# Design review: a nanobody against an Apple domain-containing protein

Target, an Apple domain-containing protein from Euteleosteomorpha: MDLYKTTFLLGTLLSAVSAVVLDEYAKTEGAWILSLVKREYSVGTVLECAIKCNIEPAFTCRSFMYVEKDQECLTIPANGKIESVLRRTSTSLYEKKGKS

Starting nanobody, numbered sequentially along the chain: DVQLVESGGGSVQAGGSLRLSCAASGRTSSIDIMAWFRQAPGKEREFVVAISREERDTSYADSVKGRFTISVDNAKDTVYLQMNSLKPEDTAVYYCAAERKGGSRTEGIDYWGLGTQVTVSS

Co-folded model of the target and the binder:
Amino acid sequence: MDLYKTTFLLGTLLSAVSAVVLDEYAKTEGAWILSLVKREYSVGTVLECAIKCNIEPAFTCRSFMYVEKDQECLTIPANGKIESVLRRTSTSLYEKKGKS
Amino acid sequence: DVQLVESGGGSVQAGGSLRLSCAASGRTSSIDIMAWFRQAPGKEREFVVAISREERDTSYADSVKGRFTISVDNAKDTVYLQMNSLKPEDTAVYYCAAERKGGSRTEGIDYWGLGTQVTVSS
């Protein structure tokens, strides 16, 4: 039994899943959408935040904002085509690409 | 906690001007975005303008660009909305809003004022 091969294979699978999930989103660094509706989650990674948006039960999630230092994930039903975007240092905006 | 108090609303004729103020009080050091929204009778509340206090970035709704100007006096924790070339469709209750840094207190906008009425007659 080779624990190093198993660990390496799991790490490769997780990286590929992250790439597939995050490819649905366009990233803009230092951006924020001021939304009337949002949900907040504490998550350790951008991938976890993207999953929260993909499965959001409260609304059709179109974007999320992630503050890595605070592990703060905000899912919103808007994107920059619907709502105004502001600059906000240390926040990354991820918008679902059209026609996924 | 933060409190937002709007003032400066009133009635004007089309083409006129008004200046709204929103004074923030309480734990205002946590506030990094201040904004104006408006709601006409029977309509959904809509975005008008926002300013990032730290980034000094502004964003305007297309319907008010060139006519409305937001400014901030950070020493007084007050934002102003200069509204020029007013149209009857600008008639609404105008609400001050604020977002704080970091986590949110609510599932929506963190803080709201009670609103001030603006009426533009033709």

Every structure and binding outcome here is computed, and none has been measured.

## 1. S52Y and I109L

The binder's Ser52, in CDR2, grazes target Arg87, while Ile109, in CDR3, rests against target Leu34, Ser35 and Leu36. With S52Y and I109L, predicted affinity decreases sharply. The variant has no reliable placement on the target. Tyrosine's bulk or leucine's different branching could be responsible.

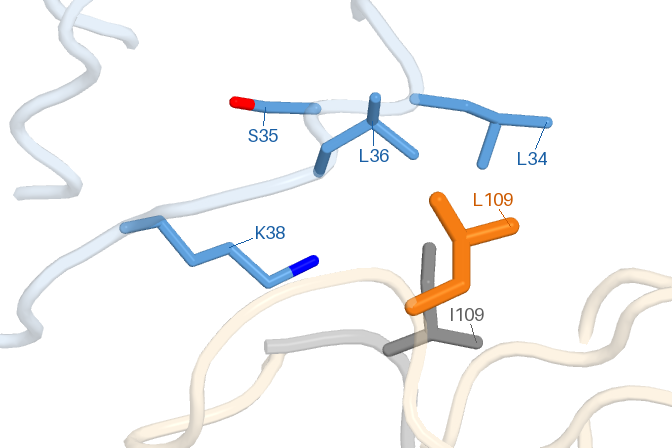
I109L beside target Leu34, Ser35, Leu36 and Lys38, with the old side chain gray, the new one orange and target residues blue. Throughout, dashed lines are the polar contacts of just the one model drawn; the text goes by what most predictions agree on, which may be fewer bonds.

## 2. E55D and E99F

E55D shortens a CDR2 side chain that lies along target Arg87 to Thr89 and hydrogen-bonds to Thr89. E99F replaces a CDR3 glutamate that contacts target Leu34 and forms a salt bridge with Lys38. The pair is predicted to impair binding severely. No dependable pose emerges; lost reach and lost charge are both plausible causes.

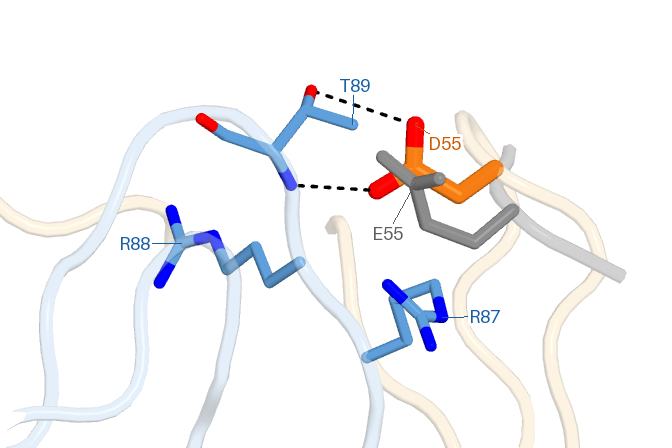
E55D beside target Arg87, Arg88 and Thr89.

## 3. T58S and G108A

The binder's Thr58 only brushes target Leu86, and the backbone of Gly108 hydrogen-bonds to target Lys38. Predicted affinity decreases with T58S and G108A, and the docking becomes uncertain. Glycine allows backbone angles that other residues resist, so even a methyl group may disturb CDR3.

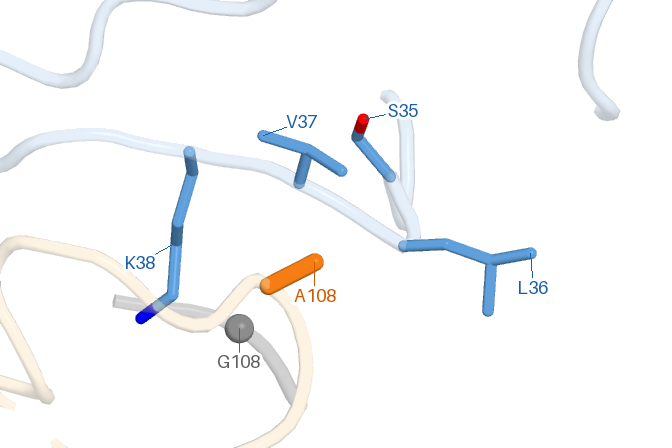
G108A beside target Ser35 to Lys38.

## 4. S59R and G102R

These edits put arginines at CDR2 Ser59, which hydrogen-bonds to target Ser84 and contacts Leu86, and at CDR3 Gly102, which skims target Asp70, Glu72 and Arg88. Predicted affinity increases, and this variant becomes the working design.

Arg59 keeps the contact with target Leu86 and hydrogen-bonds to the Val85 backbone. Arg102 forms a salt bridge with target Asp70, and the binder's Lys101 gains a backbone hydrogen bond to target Arg88. Long side chains seem able to reach new partners here, though either edit could supply the gain.

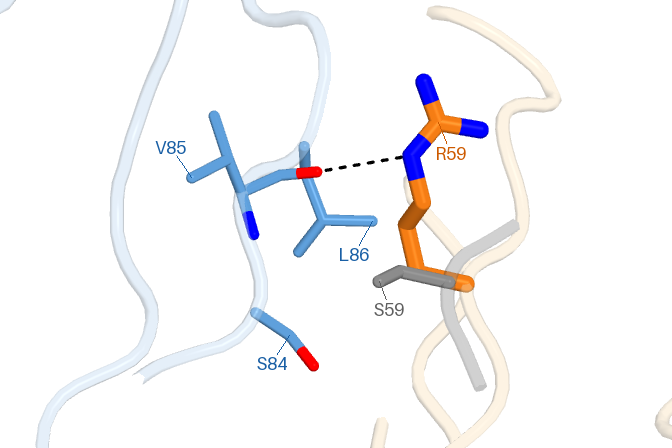
S59R beside target Ser84, Val85 and Leu86.

## 5. E107Y and G108D

CDR3 Glu107 pairs its backbone with that of target Lys38 and forms a salt bridge with Arg39; neighboring Gly108 also bonds to target Lys38. E107Y with G108D is predicted to impair binding greatly. The complex cannot be modelled with confidence, perhaps because a charge pair and a flexible glycine disappear together.

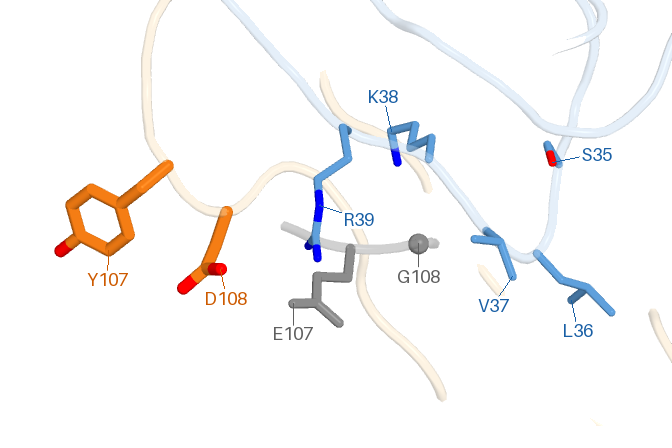
E107Y and G108D, laid onto the earlier pose, beside target Ser35 to Arg39.

## 6. R102D and G108P

R102D reverses the charge facing target Asp70, and G108P replaces the glycine bonded to target Lys38. Predicted affinity decreases steeply, with no convincing pose. Aspartate would be expected to repel target Asp70, while proline stiffens the loop and has no backbone NH to donate.

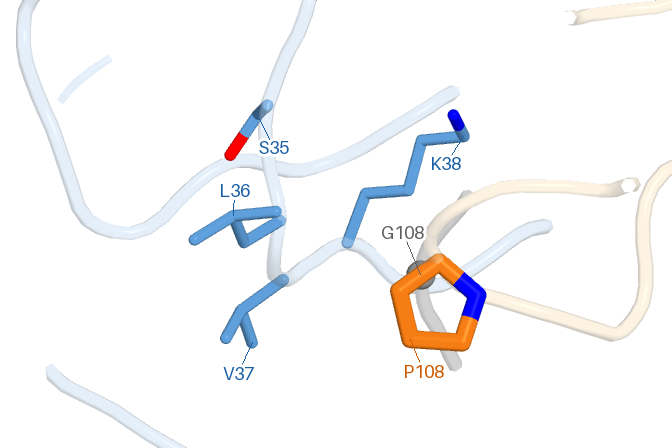
G108P beside target Ser35 to Lys38.

## 7. D57Y and I109W

In the working design, CDR2 Asp57 holds target Arg87 through a salt bridge and a hydrogen bond to its backbone. Ile109 covers target Leu34 to Leu36. Introducing D57Y and I109W brings a large decrease in predicted affinity. The binding mode is unresolved, and either ring might crowd its site.

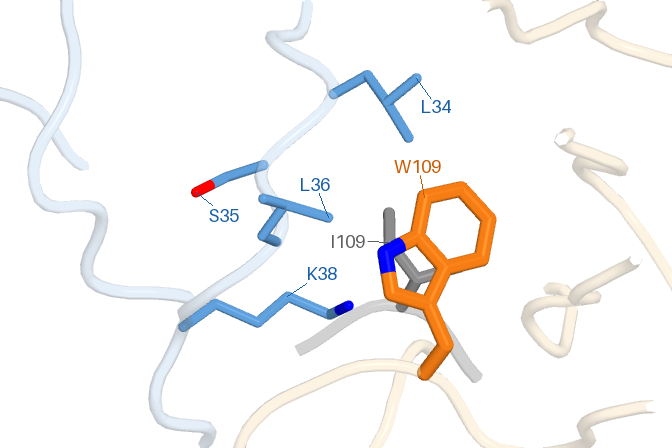
I109W beside target Leu34, Ser35, Leu36 and Lys38.

## 8. D57H and E107D

Both edits alter salt-bridging residues: binder Asp57 pairs with target Arg87, and binder Glu107 with target Arg39. The variant is predicted to impair binding badly and finds no trustworthy orientation. Histidine removes one negative charge and aspartate pulls the other back, so both bridges may suffer.

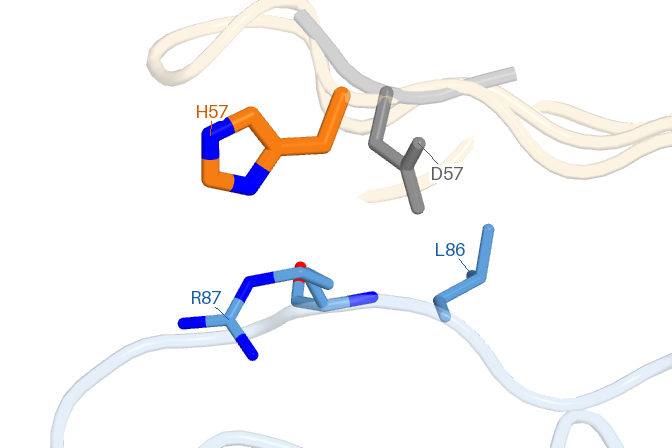
D57H beside target Leu86 and Arg87.

## 9. A35V and I109W

A35V enlarges a CDR1 residue at the fringe of target Leu34, and I109W again replaces the isoleucine on target Leu34 to Leu36. Predicted affinity decreases heavily, leaving the pose undefined. Tryptophan at 109 now features in two large losses, which casts suspicion on its size without isolating it.

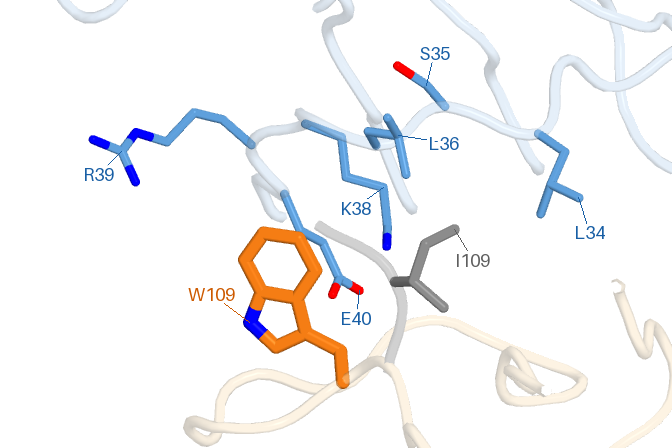
I109W, laid onto the earlier pose, beside target Leu34 to Leu36 and Lys38 to Glu40.

## 10. T58I and R105F

Binder Thr58 has no stable partner, whereas CDR3 Arg105 hydrogen-bonds to the backbone of target Glu40 and leans on Tyr41. T58I and R105F are predicted to impair binding. Neither new side chain engages the target steadily, and Arg102 loses its salt bridge to target Asp70. Phenylalanine cannot replace arginine's hydrogen bond, which may loosen the loop.

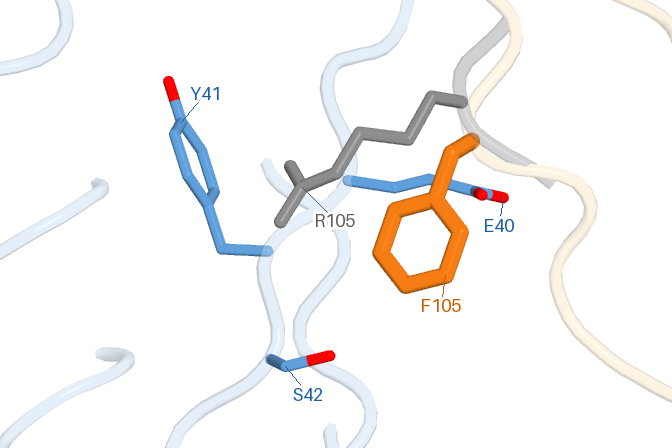
R105F beside target Glu40, Tyr41 and Ser42.

## 11. S52N and E55N

Two CDR2 positions become asparagine: Ser52, at the edge of target Arg87, and Glu55, which contacts target Arg87 and Arg88 and hydrogen-bonds to Thr89. The change is predicted to improve binding, and both edits enter the working design.

Each asparagine hydrogen-bonds to the backbone of target Arg87, while the bonds to Thr89 disappear. Compact amides, able to donate and accept hydrogen bonds, appear well matched to this exposed main chain.

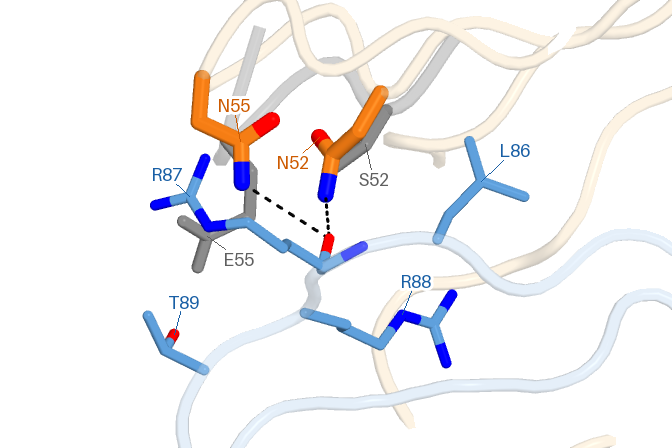
S52N and E55N beside target Leu86 to Thr89.

## 12. R102Q and T106Y

R102Q removes the binder's salt bridge to target Asp70, and T106Y enlarges a CDR3 residue lightly touching target Lys38. Predicted affinity is essentially unchanged, and the working design stands. Gln102 still contacts target Asp70, Tyr106 only skirts target Lys38 to Glu40, and Ser104 loses its backbone bond to target Glu40. The salt bridge looks dispensable in this pose, unless tyrosine compensates.

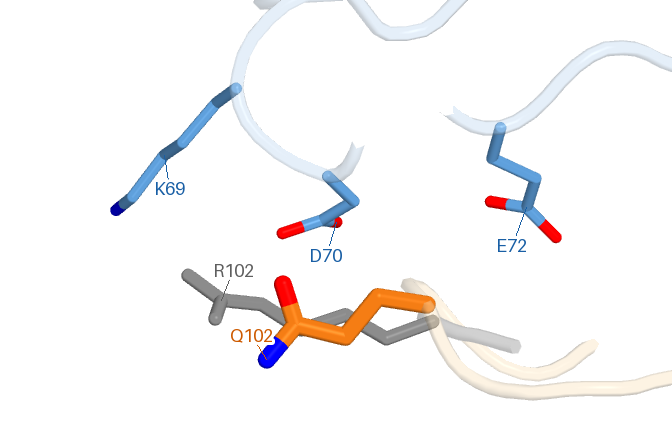
R102Q beside target Lys69, Asp70 and Glu72.

## 13. N55D and K101Y

Binder Asn55 bonds to the target Arg87 backbone, and Lys101 now makes only glancing contact with target Arg88. With N55D and K101Y, predicted affinity decreases. Tyr101 gains a backbone hydrogen bond to target Arg88, but Asp55 loses its bond to target Arg87. Aspartate lacks asparagine's donor group, a likely reason.

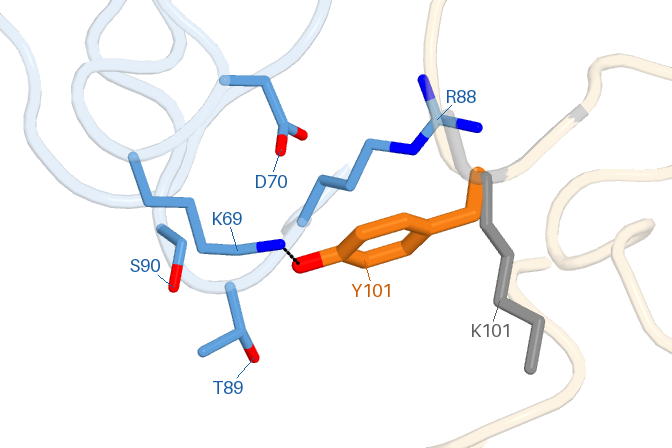
K101Y beside target Lys69, Asp70 and Arg88 to Ser90.

## 14. I33V and I109N

I33V trims a CDR1 side chain resting on target Trp32 and Leu34. I109N puts a polar group in place of the isoleucine on target Leu34 to Leu36. Predicted affinity increases, making this the working design.

The pose shifts. Val33 contacts target Leu34, Leu86 and Arg88, while Asn109 has no lasting partner. Binder Glu99 gains a salt bridge to target Arg88, and framework Arg45 meets target Leu36. Framework Phe37 and Phe47 leave target Leu34, and Phe47 also leaves Ser84. Giving up a hydrophobic contact may let the nanobody settle into a better overall fit.

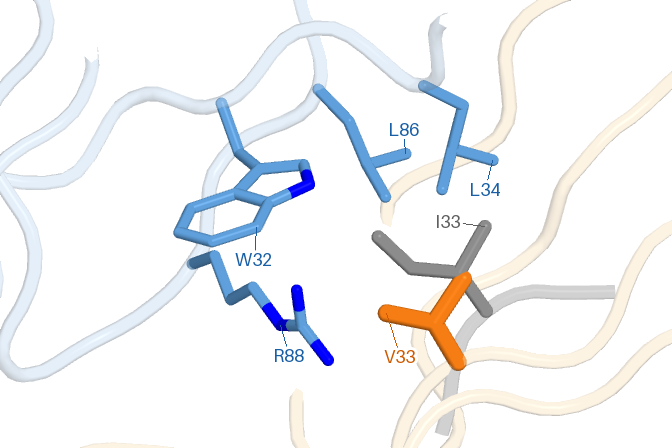
I33V beside target Trp32, Leu34, Leu86 and Arg88.

## 15. K101R and R102G

In the shifted pose, binder Lys101 has no regular partner. Arg102 lies against target Trp32, Val67, Glu72 and Thr91, forming a salt bridge with Glu72 despite the nearby positive charge of Arg88. K101R with R102G is predicted to impair binding drastically. No credible pose remains. Stripping away the well-connected Arg102 side chain is the obvious suspect, although K101R may contribute.

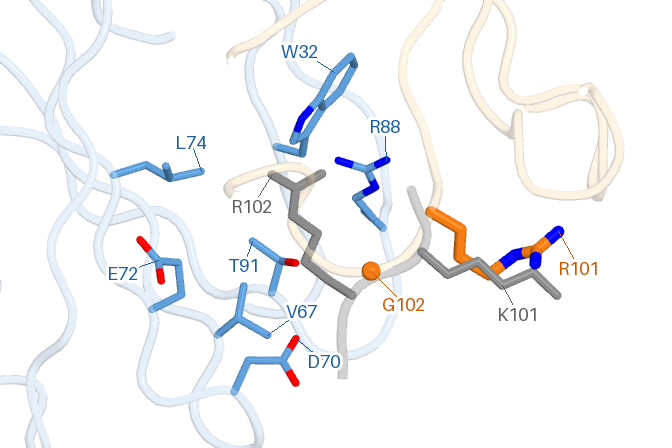
K101R and R102G, with target residues including Trp32, Val67, Glu72 and Thr91.

## 16. V33I and S104R

V33I restores isoleucine where valine meets target Leu34, Leu86 and Arg88. S104R alters a CDR3 residue whose backbone now bonds to target Asp70. Predicted affinity holds about level, so neither edit is kept.

Ile33 contacts target Leu34 and Arg88, and Arg104 preserves the backbone bond. Binder Ala50 picks up target Leu86, while Glu99 and Arg102 lose some packing. This tolerance hints that I109N mattered more than I33V in variant 14.

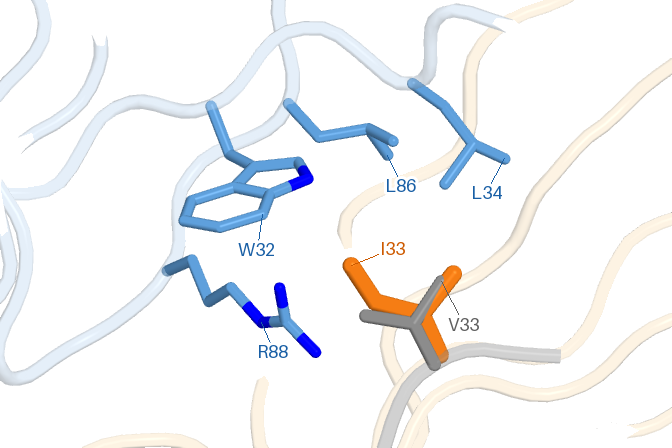
V33I beside target Trp32, Leu34, Leu86 and Arg88.

## 17. K101R and N109I

Neither Lys101 nor Asn109 of the binder contacts the target consistently. K101R and N109I nevertheless produce a large decrease in predicted affinity.

The pose moves again. Ile109 returns to target Leu34 to Leu36, and Arg101 makes a backbone bond to target Arg88. Earlier contacts reappear, including binder Glu99 with target Lys38, as Glu99 gives up its hydrogen bond to target Trp32 and its packing on Arg88. Isoleucine may pull the binder toward its former arrangement, but K101R, present in two large losses, cannot be cleared.

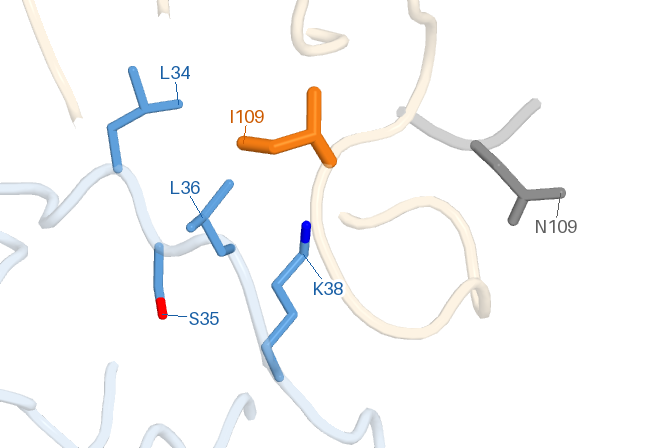
N109I beside target Leu34, Ser35, Leu36 and Lys38, with the old binder laid onto the new pose.

## 18. N55S and G103I

Binder Asn55 bonds to the target Arg87 backbone, and the backbone of CDR3 Gly103 bonds to target Asp70. N55S with G103I is predicted to impair binding substantially, and the placement becomes unreliable. Serine may fall short of its partner, or branched isoleucine may distort the loop.

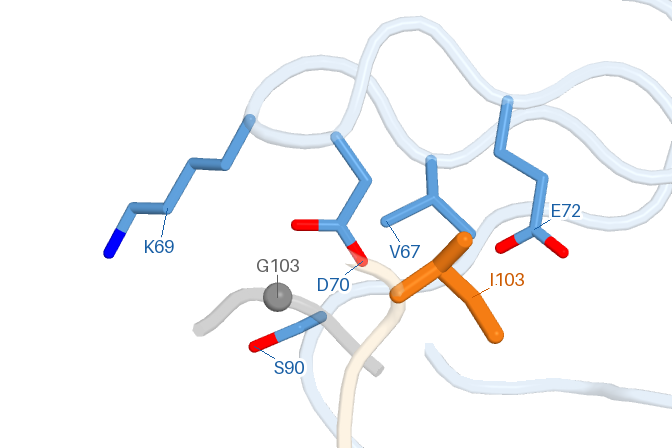
G103I, laid onto the earlier pose, beside target Val67, Lys69, Asp70, Glu72 and Ser90.

## What the predictions favor

The best design is variant 14, carrying I33V, S52N, E55N, S59R, G102R and I109N. Its interface is modelled confidently, and its predicted affinity is far above that of the start.

Final sequence: DVQLVESGGGSVQAGGSLRLSCAASGRTSSIDVMAWFRQAPGKEREFVVAINRENRDTRYADSVKGRFTISVDNAKDTVYLQMNSLKPEDTAVYYCAAERKRGSRTEGNDYWGLGTQVTVSS

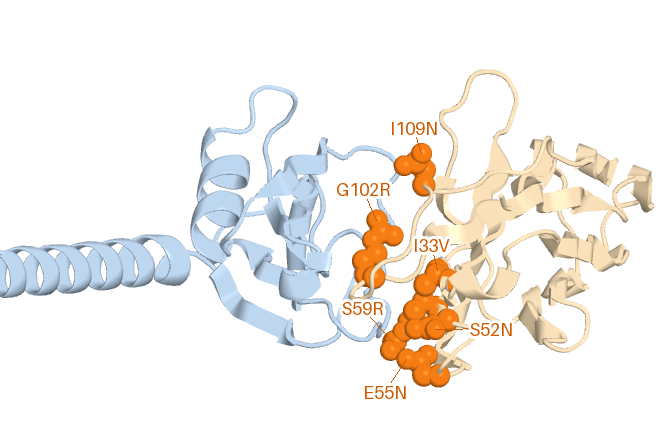
The final complex, with the target pale blue, the binder pale orange and the side chains that differ from the start as orange spheres.

Along the target's Ser84 to Arg88 loop, the predictions favor polar side chains that reach the backbone: binder Asn52, Asn55 and Asp57 for target Arg87, and Arg59 for target Val85. Acidic binder residues meet the target's positive charges, Asp32 and Glu99 at Arg88 and Asp110 at Lys38. Conversely, binder Arg100 pairs with target Asp70 and Glu72, and Arg102 adds a bridge to Glu72 and broad packing.

The target's leucines suit a modest aliphatic residue at binder position 33, near Leu34 and Leu86, and framework Phe37, Arg45 and Trp112 around Leu36. Position 109 fares best as asparagine, despite making no steady contact.

Because edits came in pairs, the cautions are provisional. The predictions argue against replacing binder Gly103 or Gly108, removing the acid at 57 or 99, and placing aspartate at 55, arginine at 101, glycine or aspartate at 102, or a large hydrophobic residue at 109.